# Fitting a helical minibinder to a bacterial phosphoesterase

The site on this bacterial phosphoesterase posed a problem of mixed chemistry: leucine, isoleucine and proline side chains lay among arginines and glutamates. Covering nonpolar surface generally helps two proteins associate, but taking water away from a charged group carries a cost unless a suitable partner replaces it.

Target sequence: MLQQAQREKRRPFRKQPSFLNQNKEGVVRKRVLIGVISDTHDNRDKSRKAVEIFNQKGVDLVLHAGDFISPFNCKDFSPLKAKFIGVFGNNDGDQIALKEKFAPIGKIFSEAHRFEYLGKRFILMHQPILVEPLARSREFDVIVYGHTHSVDLRRIEGTLLLNPGECGGWLHGRSTVAVLNLETMEVEILDI

Starting binder sequence: MSLYAYLERKERMKLLRKDLEKDYKKQRKELKELYKSLKEQYANASKADKKKYKKLMDEVKQELKALKSAKKTYMIVFANPP

Co-folded model of the target and the binder:
């Protein structure tokens, strides 16, 4: 049986701010957006810009594919309104401090992290080791990874492989993040 | 999960383990061949180039460790449904 995206649960009506009252006679359909970011490498300006963009777009969940590097990167993510899930990268040295500093924002996992979100099956990792057999397994709808500092957007047997590129921009001079629309499964790569 | 969905997933997990093991063995073989080639280049290298080949050999060793660790991690992921 092919797993299909479930239509989002309708949100309760909200009073503040008033511009959220788009249709008093009907139900506002929620678009679910996933922000994807990786390899911030202590670039504070680009991390803050990414958080600003994710907040402006109303992203519901942010996935960080690793290489923060220092625990101080948490300050740049503190204004994030979305939920947050991360994994450590190969250059994340002080993982205990990173977990502690990010605790108010979300969780960072030591291994490739499997989860479900609104009927979609995810695995989040840093290094893209053995990803093609993982994609062919059909156990996942989305595989998110980082490490290569290069945007990758491929579809293998119905599985989306997504690398948002490097947020830090130190290696290639291009800073990017991604936004995944969970309803359409389309991805927008954003230069920041 | 229905019985049909359970049995179908069980069969997919079996194929997935075989596919993972096949790709693991392929990548491990390629890395070992690269290490052997680098070792030969190291033996024939000038004094200045020996440091370069030593570093590359060490990187391949680290990649072999990462490959083994990833396989173990994915076997755990496949054993634990969401």
């Amino acid at each position: 049986m092919l797993q299909q995206a479930q239509r989002e649960k309708r949100r309760p009506f909200r009073k503040q701010p008033s511009f959220l009252n788009q249709n008093k006679e009907g139900v506002v359909r929620k678009r679910v957006l996933i922000g994807v970011i990786s390899d911030t490498h202590d670039n504070r300006d680009k991390s803050r810009k990414a958080v600003e963009i994710f907040n402006q777009k109303g992203v519901d969940l942010v996935l960080h594919a690793g290489d923060f590097i220092s625990p101080f990167n948490c300050k740049d993510f503190s204004p994030l309104k979305a939920k947050f899930i991360g994994v450590f990268g190969n250059n994340d040295g002080d993982q205990i401090a990173l977990k502690e500093k990010f605790a108010p924002i979300g969780k960072i996992f030591s291994e490739a992290h499997r989860f479900e979100y609104l009927g979609k099956r995810f695995i989040l990792m840093h290094q893209p080791i053995l990803v093609e057999p993982l994609a062919r397994s059909r156990e996942f709808d989305v595989i998110v990874y980082g490490h290569t500092h290069s945007v990758d957007l491929r579809r293998i047997e119905g599985t989306l492989l997504l690398n948002p590129g490097e947020c830090g921009g130190w290696l290639h001079g291009r800073s990017t993040v991604a936004v995944l629309n969970l309803e359409t499964m389309e991805v927008e790569i954003l230069d920041i | 999960m229905s019985l049909y969905a359970y049995l179908e997933r069980k069969e997919r997990m079996k194929l997935l383990r075989k596919d993972l093991e096949k790709d693991y063995k392929k990548q491990r073989k390629e890395l070992k061949e690269l290490y052997k080639s680098l070792k030969e280049q190291y033996a024939n290298a000038s004094k200045a180039d020996k440091k370069k080949y030593k570093k590359l050999m060490d990187e391949v060793k680290q990649e072999l460790k990462a490959l083994k660790s990833a396989k173990k991690t994915y076997m755990i992921v496949f054993a634990n449904p969401p």

The binder had 82 residues, so every higher residue number below belongs to the target. Its first helix ran past the target's Pro133, Arg136 and Glu139, its second passed Ile129, Leu134 and Arg114, and both met Leu130. All structures and outcomes came from computation, not from experiment. Each mutant was built on the running best, initially the starting design, and compared with it.

## Around the target's Leu130 and Pro133

With glycine in place of Asp19, the binder was predicted to underperform the running best. The aspartate, on the first helix, had rested against Pro133 and formed a salt bridge with Arg136. The mutant could not be placed reliably on the target, so its contacts were unknown. Loss of the side chain and glycine's tendency to loosen helices were both plausible causes.

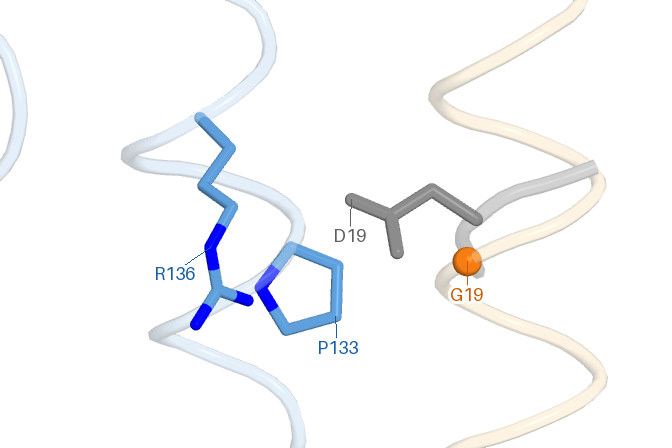
Glycine in place of Asp19, with the old side chain in gray, the new residue in orange and the target's Pro133 and Arg136 in blue. Only one of the repeated predictions is pictured each time, with dashes for its possible hydrogen bonds; the text goes by what most predictions agree on, which may be fewer bonds.

The takeaway for arginine in place of Tyr24 was that predicted binding held steady. The first-helix tyrosine had only grazed Leu130, whereas arginine lay against it. Elsewhere, the binder's Ala66 gained contact with Ile129 and its Arg9 lost packing against Glu139. These shifts brought no clear benefit, and Tyr24 stayed.

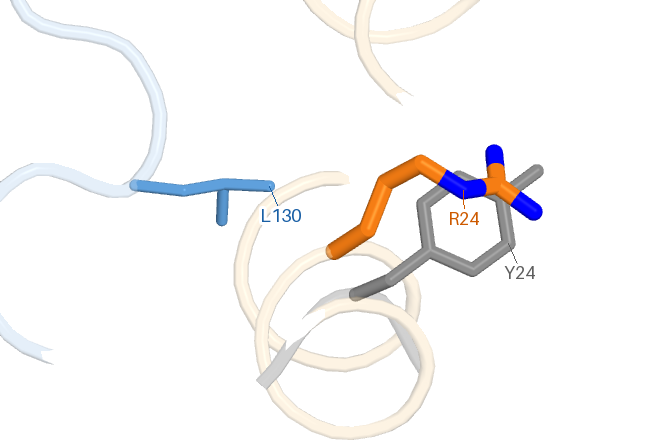
Arginine in place of Tyr24, beside the target's Leu130.

Tyrosine in place of Lys71 likely favored complex formation, and by a large computed margin. From the second helix, lysine had scarcely reached Leu130, while tyrosine packed against it. An aromatic ring offers a broad, fairly rigid face, which probably covered the leucine better than a flexible, charged chain could. This mutant became the running best.

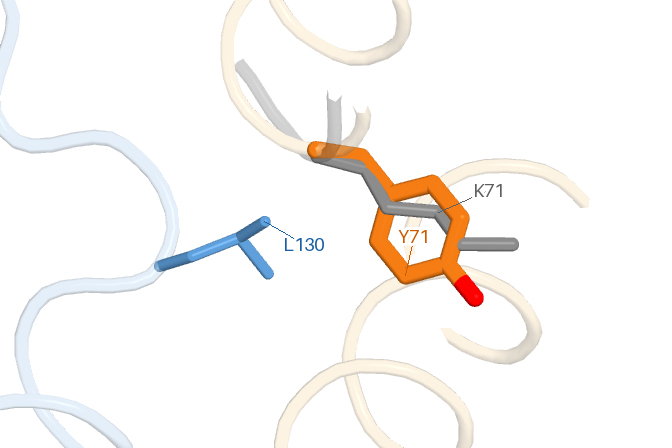
Tyrosine in place of Lys71, beside the target's Leu130.

With leucine in place of Met13 and glutamate in place of Asp23, the binder was predicted to outperform the running best. Both positions lay on the first helix. Leucine leaned on Glu139 just as methionine had. Glutamate gave up the aspartate's salt bridge to Arg136, kept its contact with Pro133 and also reached Leu130, perhaps thanks to its extra methylene group. This mutant alone could not separate the two substitutions, and both were carried forward.

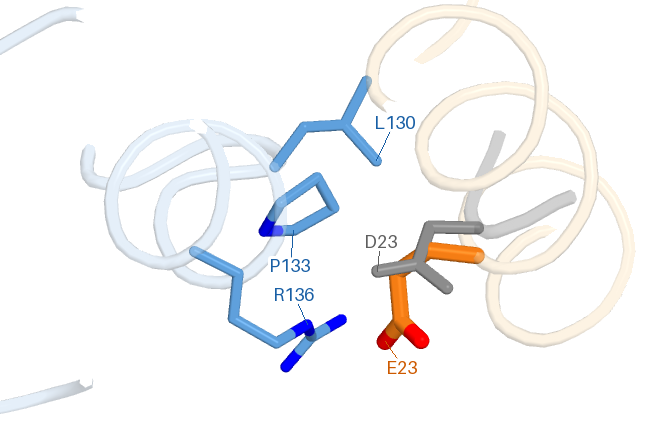
Glutamate in place of Asp23, with the target's Leu130, Pro133 and Arg136.

## The second helix near the target's Arg114

For valine in place of Phe78, the takeaway was that modelled binding stayed level. The ring had touched Arg114, Leu134 and Phe140. Valine packed only against Phe140, but its backbone formed a hydrogen bond to Arg114. The ring's wider reach appeared dispensable, though with nothing gained, Phe78 remained.

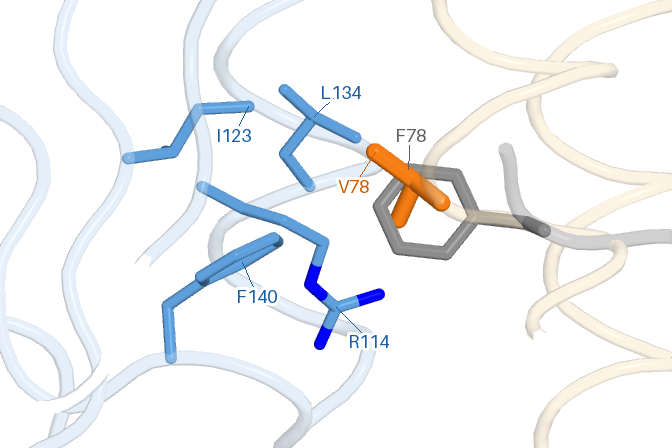
Valine in place of Phe78, with the old binder laid onto the new pose beside the target's Arg114, Ile123, Leu134 and Phe140.

Methionine in place of Val77 was predicted to favor complex formation. Valine had only brushed Arg114. Methionine lay along that arginine, reached Ile123 and made a backbone hydrogen bond to Arg114, while the binder's Thr73 settled against Glu111. The longer side chain probably covered nonpolar surface beyond valine's reach, and methionine also tends to suit helices better. Met77 joined the running best.

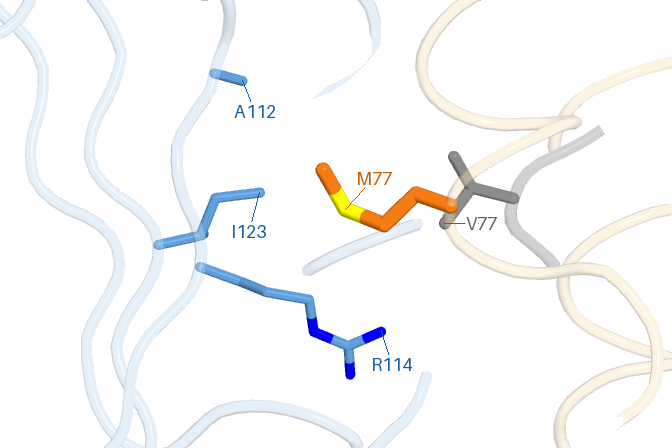
Methionine in place of Val77, with the target's Ala112, Arg114 and Ile123.

## Along the target from Leu130 to Phe140

Assessed with phenylalanine in place of Tyr24, the binder was expected to perform like the running best. Either ring made only glancing contact with Leu130, so the hydroxyl seemed to matter little. The binder's Thr73 lost its packing against Glu111 without evident cost. Tyr24 was retained.

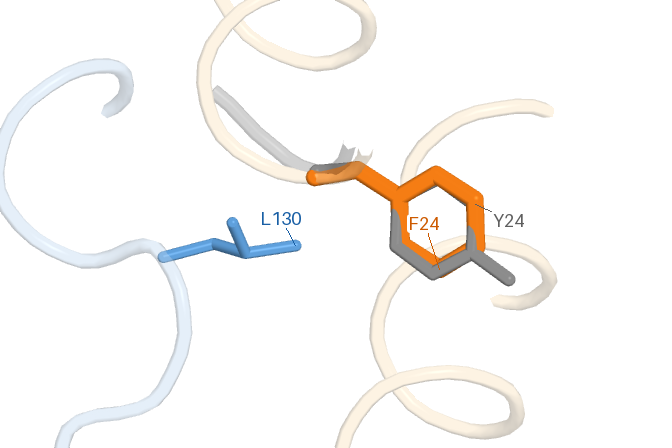
Phenylalanine in place of Tyr24, near the target's Leu130.

The takeaway for arginine in place of Leu16 was that predicted binding deteriorated. This first-helix leucine had sat against Pro133, Leu134 and Ser137. Arginine kept Ser137 but left the other two, packed against Arg136, hydrogen-bonded to that residue's backbone and formed a salt bridge with Glu157. It also came close to the like charge of Arg138, and several second-helix contacts shifted. Repulsion and the cost of partly burying a charge may have outweighed the new polar bonds, so a new salt bridge was no guarantee of improvement. Leu16 stayed.

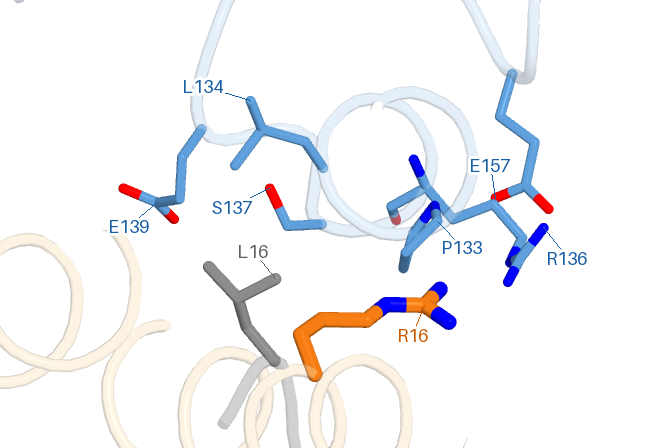
Arginine in place of Leu16, among the target's Pro133, Leu134, Arg136, Ser137, Glu139 and Glu157.

Valine in place of Leu16 likely left complex formation unaffected, according to the prediction. It touched only Ser137, and the binder's Asp19 slipped off Pro133. Meanwhile, the binder's Arg12 and Phe78 gained contacts with Ser137, and its Pro82 met Arg114. Because valine also gave up Pro133 and Leu134, that loss alone seemed unlikely to explain the arginine result. The running best kept its leucine.

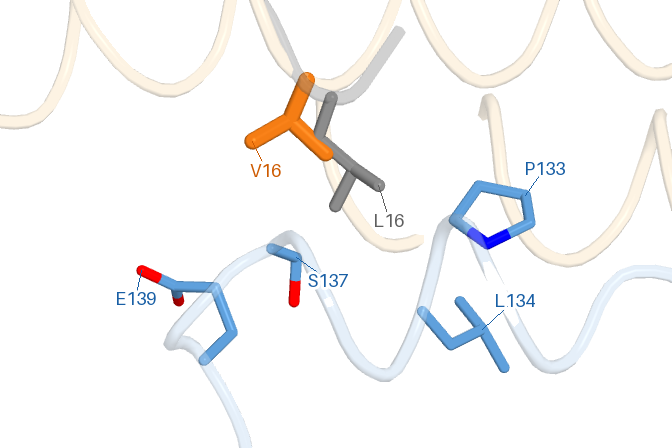
Valine in place of Leu16, with the target's Pro133, Leu134, Ser137 and Glu139.

With leucine in place of Phe78, the modelled binder performed like the running best. Leucine held none of the ring's contacts with Arg114, Leu134 and Phe140, and found no lasting partner of its own. Among other shifts, the binder's Leu20 reached Leu134, and its Tyr74 traded Ala112 for Ile123 and a hydrogen bond to the backbone of Ile129. These may have compensated, or position 78 may simply have contributed little. The substitution was not kept.

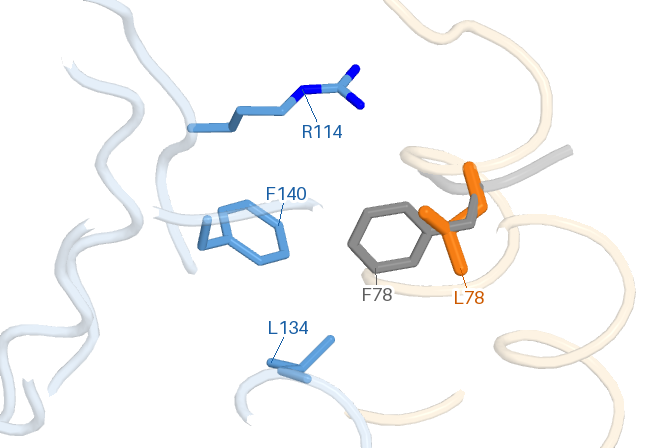
Leucine in place of Phe78, with the target's Arg114, Leu134 and Phe140.

For threonine in place of Gln27, the takeaway was that computed binding held steady. Glutamine, on the first helix, had just skimmed Leu130, and the shorter threonine made no persistent contact. There was apparently little to lose here, and the running best was unchanged.

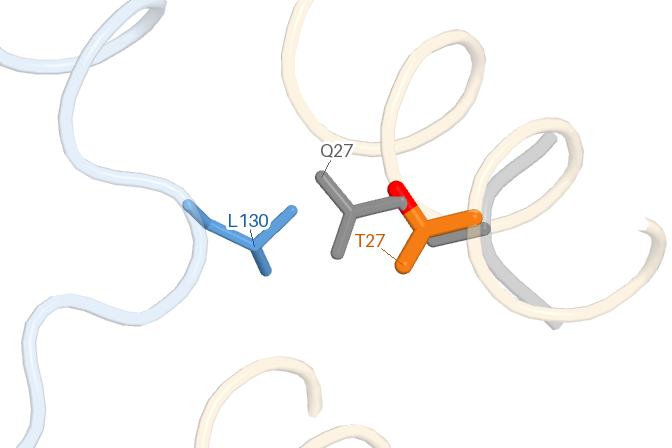
Threonine in place of Gln27, near the target's Leu130.

Methionine in place of Leu20 was predicted to disfavor complex formation. It kept this first-helix leucine's contacts with Leu130 and Pro133 and added Leu134. The binder's Tyr74 and Pro82 also gained contacts, while its Thr73 came away from Glu111. The contacts did not explain the decline, although the branched, less flexible leucine may have fitted the space better. Leu20 was retained.

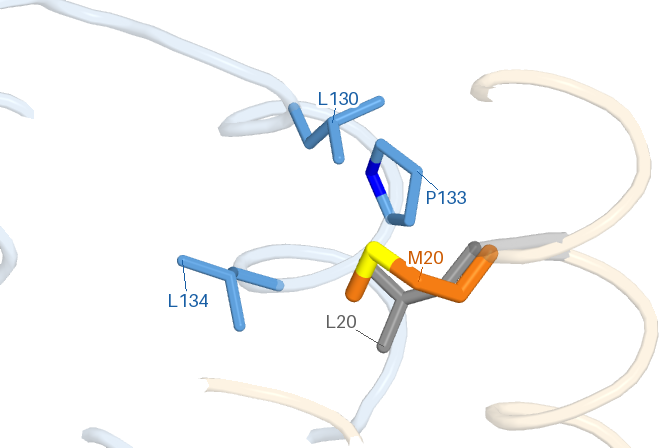
Methionine in place of Leu20, with the old binder laid onto the new pose beside the target's Leu130, Pro133 and Leu134.

## Near the target's Glu139 and beyond the rim

With methionine in place of Leu13, the binder was predicted to perform like the running best. This restored the starting residue, and both side chains rested on Glu139. The result suggested that Glu23 had supplied the gain of the earlier double mutant, although this comparison was made with Met77 present. Leu13 stayed.

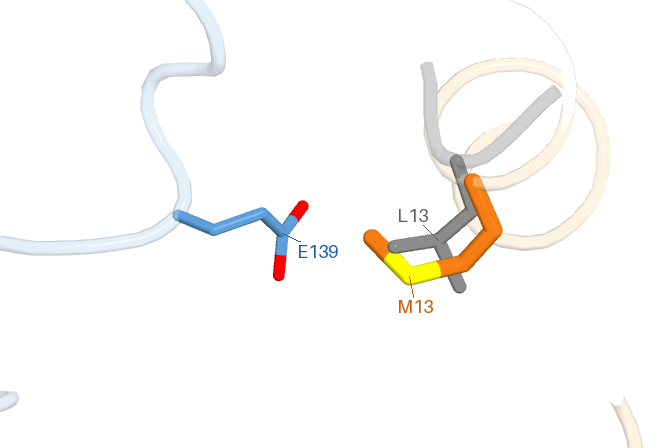
Methionine in place of Leu13, beside the target's Glu139.

The takeaway for lysine in place of Ala48 was that expected binding stayed about the same. Neither residue at this second-helix position made lasting contact with the target, so the added charge presumably had no partner there. Ala48 remained.

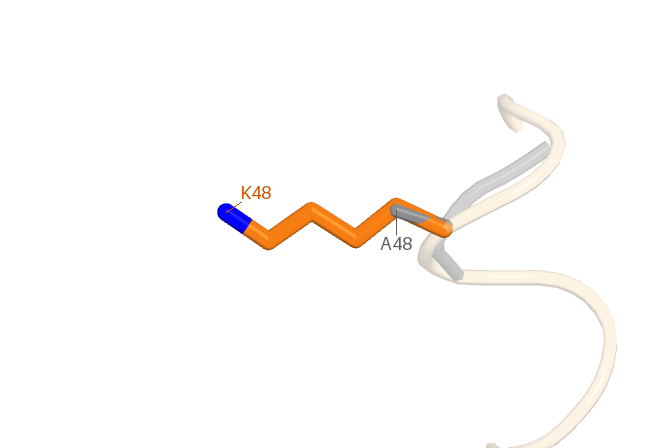
Lysine in place of Ala48, with the old binder laid onto the new pose and no target residue near enough to draw.

## Where both helices face the target's Gln127 to Ser137

Histidine in place of Leu16, together with valine in place of Tyr74, likely disfavored complex formation, and the predicted loss was large. Histidine left Pro133 and Leu134, lying against Arg136 and Ser137 and hydrogen-bonding to their backbones. On the second helix, tyrosine had spanned Ala112, Leu130 and Leu134, but valine reached only Leu134. Among other changes, the binder's Leu67 lost Leu130 and its Asp19 lost Pro133. Thinner coverage of the nonpolar patch by both helices was a plausible cause, but neither substitution was tested alone. Both were discarded.

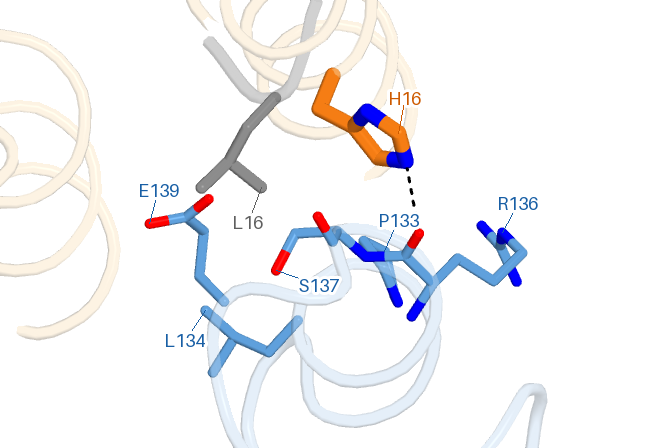
Histidine in place of Leu16, with the target's Pro133, Leu134, Arg136, Ser137 and Glu139.

Assessed with valine in place of Glu23, the binder was predicted to match the running best. Valine touched Leu130 and Pro133 just as glutamate had, which suggested that packing mattered more than negative charge at this position. Glu23 was kept.

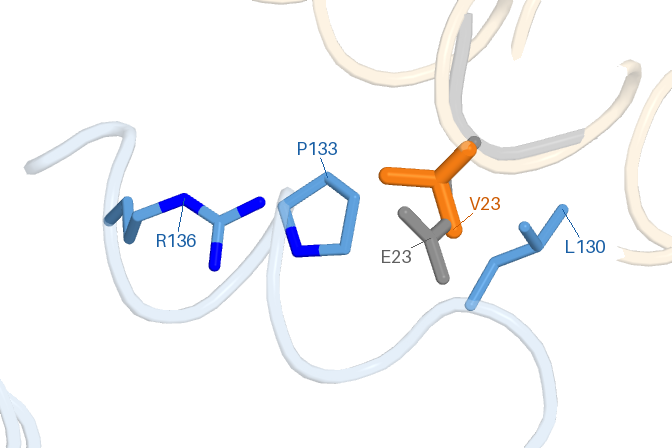
Valine in place of Glu23, with the target's Leu130, Pro133 and Arg136.

For tyrosine in place of Ala66, the takeaway was that predicted binding held steady. The second-helix alanine had made only faint contact with Gln127 and Ile129, and tyrosine settled against Gln127. Covering a polar loop residue probably offered less than covering a leucine, as Tyr71 did. Ala66 stayed.

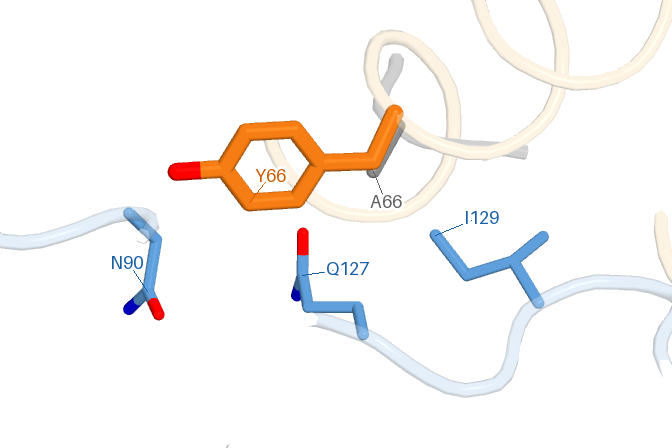
Tyrosine in place of Ala66, with the target's Asn90, Gln127 and Ile129.

## The whole interface

The overall best design carried leucine in place of Met13, glutamate in place of Asp23, tyrosine in place of Lys71 and methionine in place of Val77. It was predicted to bind far better than the start, and its interface was modelled with confidence.

Its sequence was: MSLYAYLERKERLKLLRKDLEKEYKKQRKELKELYKSLKEQYANASKADKKKYKKLMDEVKQELKALKSAYKTYMIMFANPP

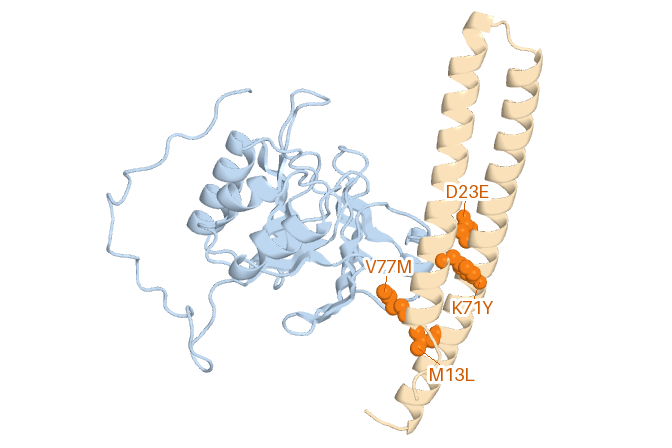
The whole final complex, with the target in pale blue, the binder in pale orange and the side chains that differ from the start as orange spheres.

Above all, the predictions favored covering the target's Leu130, Pro133 and Leu134 from both helices. On the binder, that meant an aromatic ring at position 71, leucine at 20, and a side chain at 23 that packed against both Leu130 and Pro133, whether charged or not. They also favored a long nonpolar side chain at 77, reaching Arg114 and Ile123, an aliphatic residue at 16, and aspartate at 19 opposite Arg136. Tyr74 appeared worth keeping, though it was only changed alongside position 16. Binder positions 13, 24, 27, 48, 66 and 78 tolerated the substitutions tried.

The predictions argued against glycine at 19, methionine at 20, arginine at 16, and histidine at 16 combined with valine at 74. They tended to favor well-placed nonpolar packing over extra polar bonds made at its expense.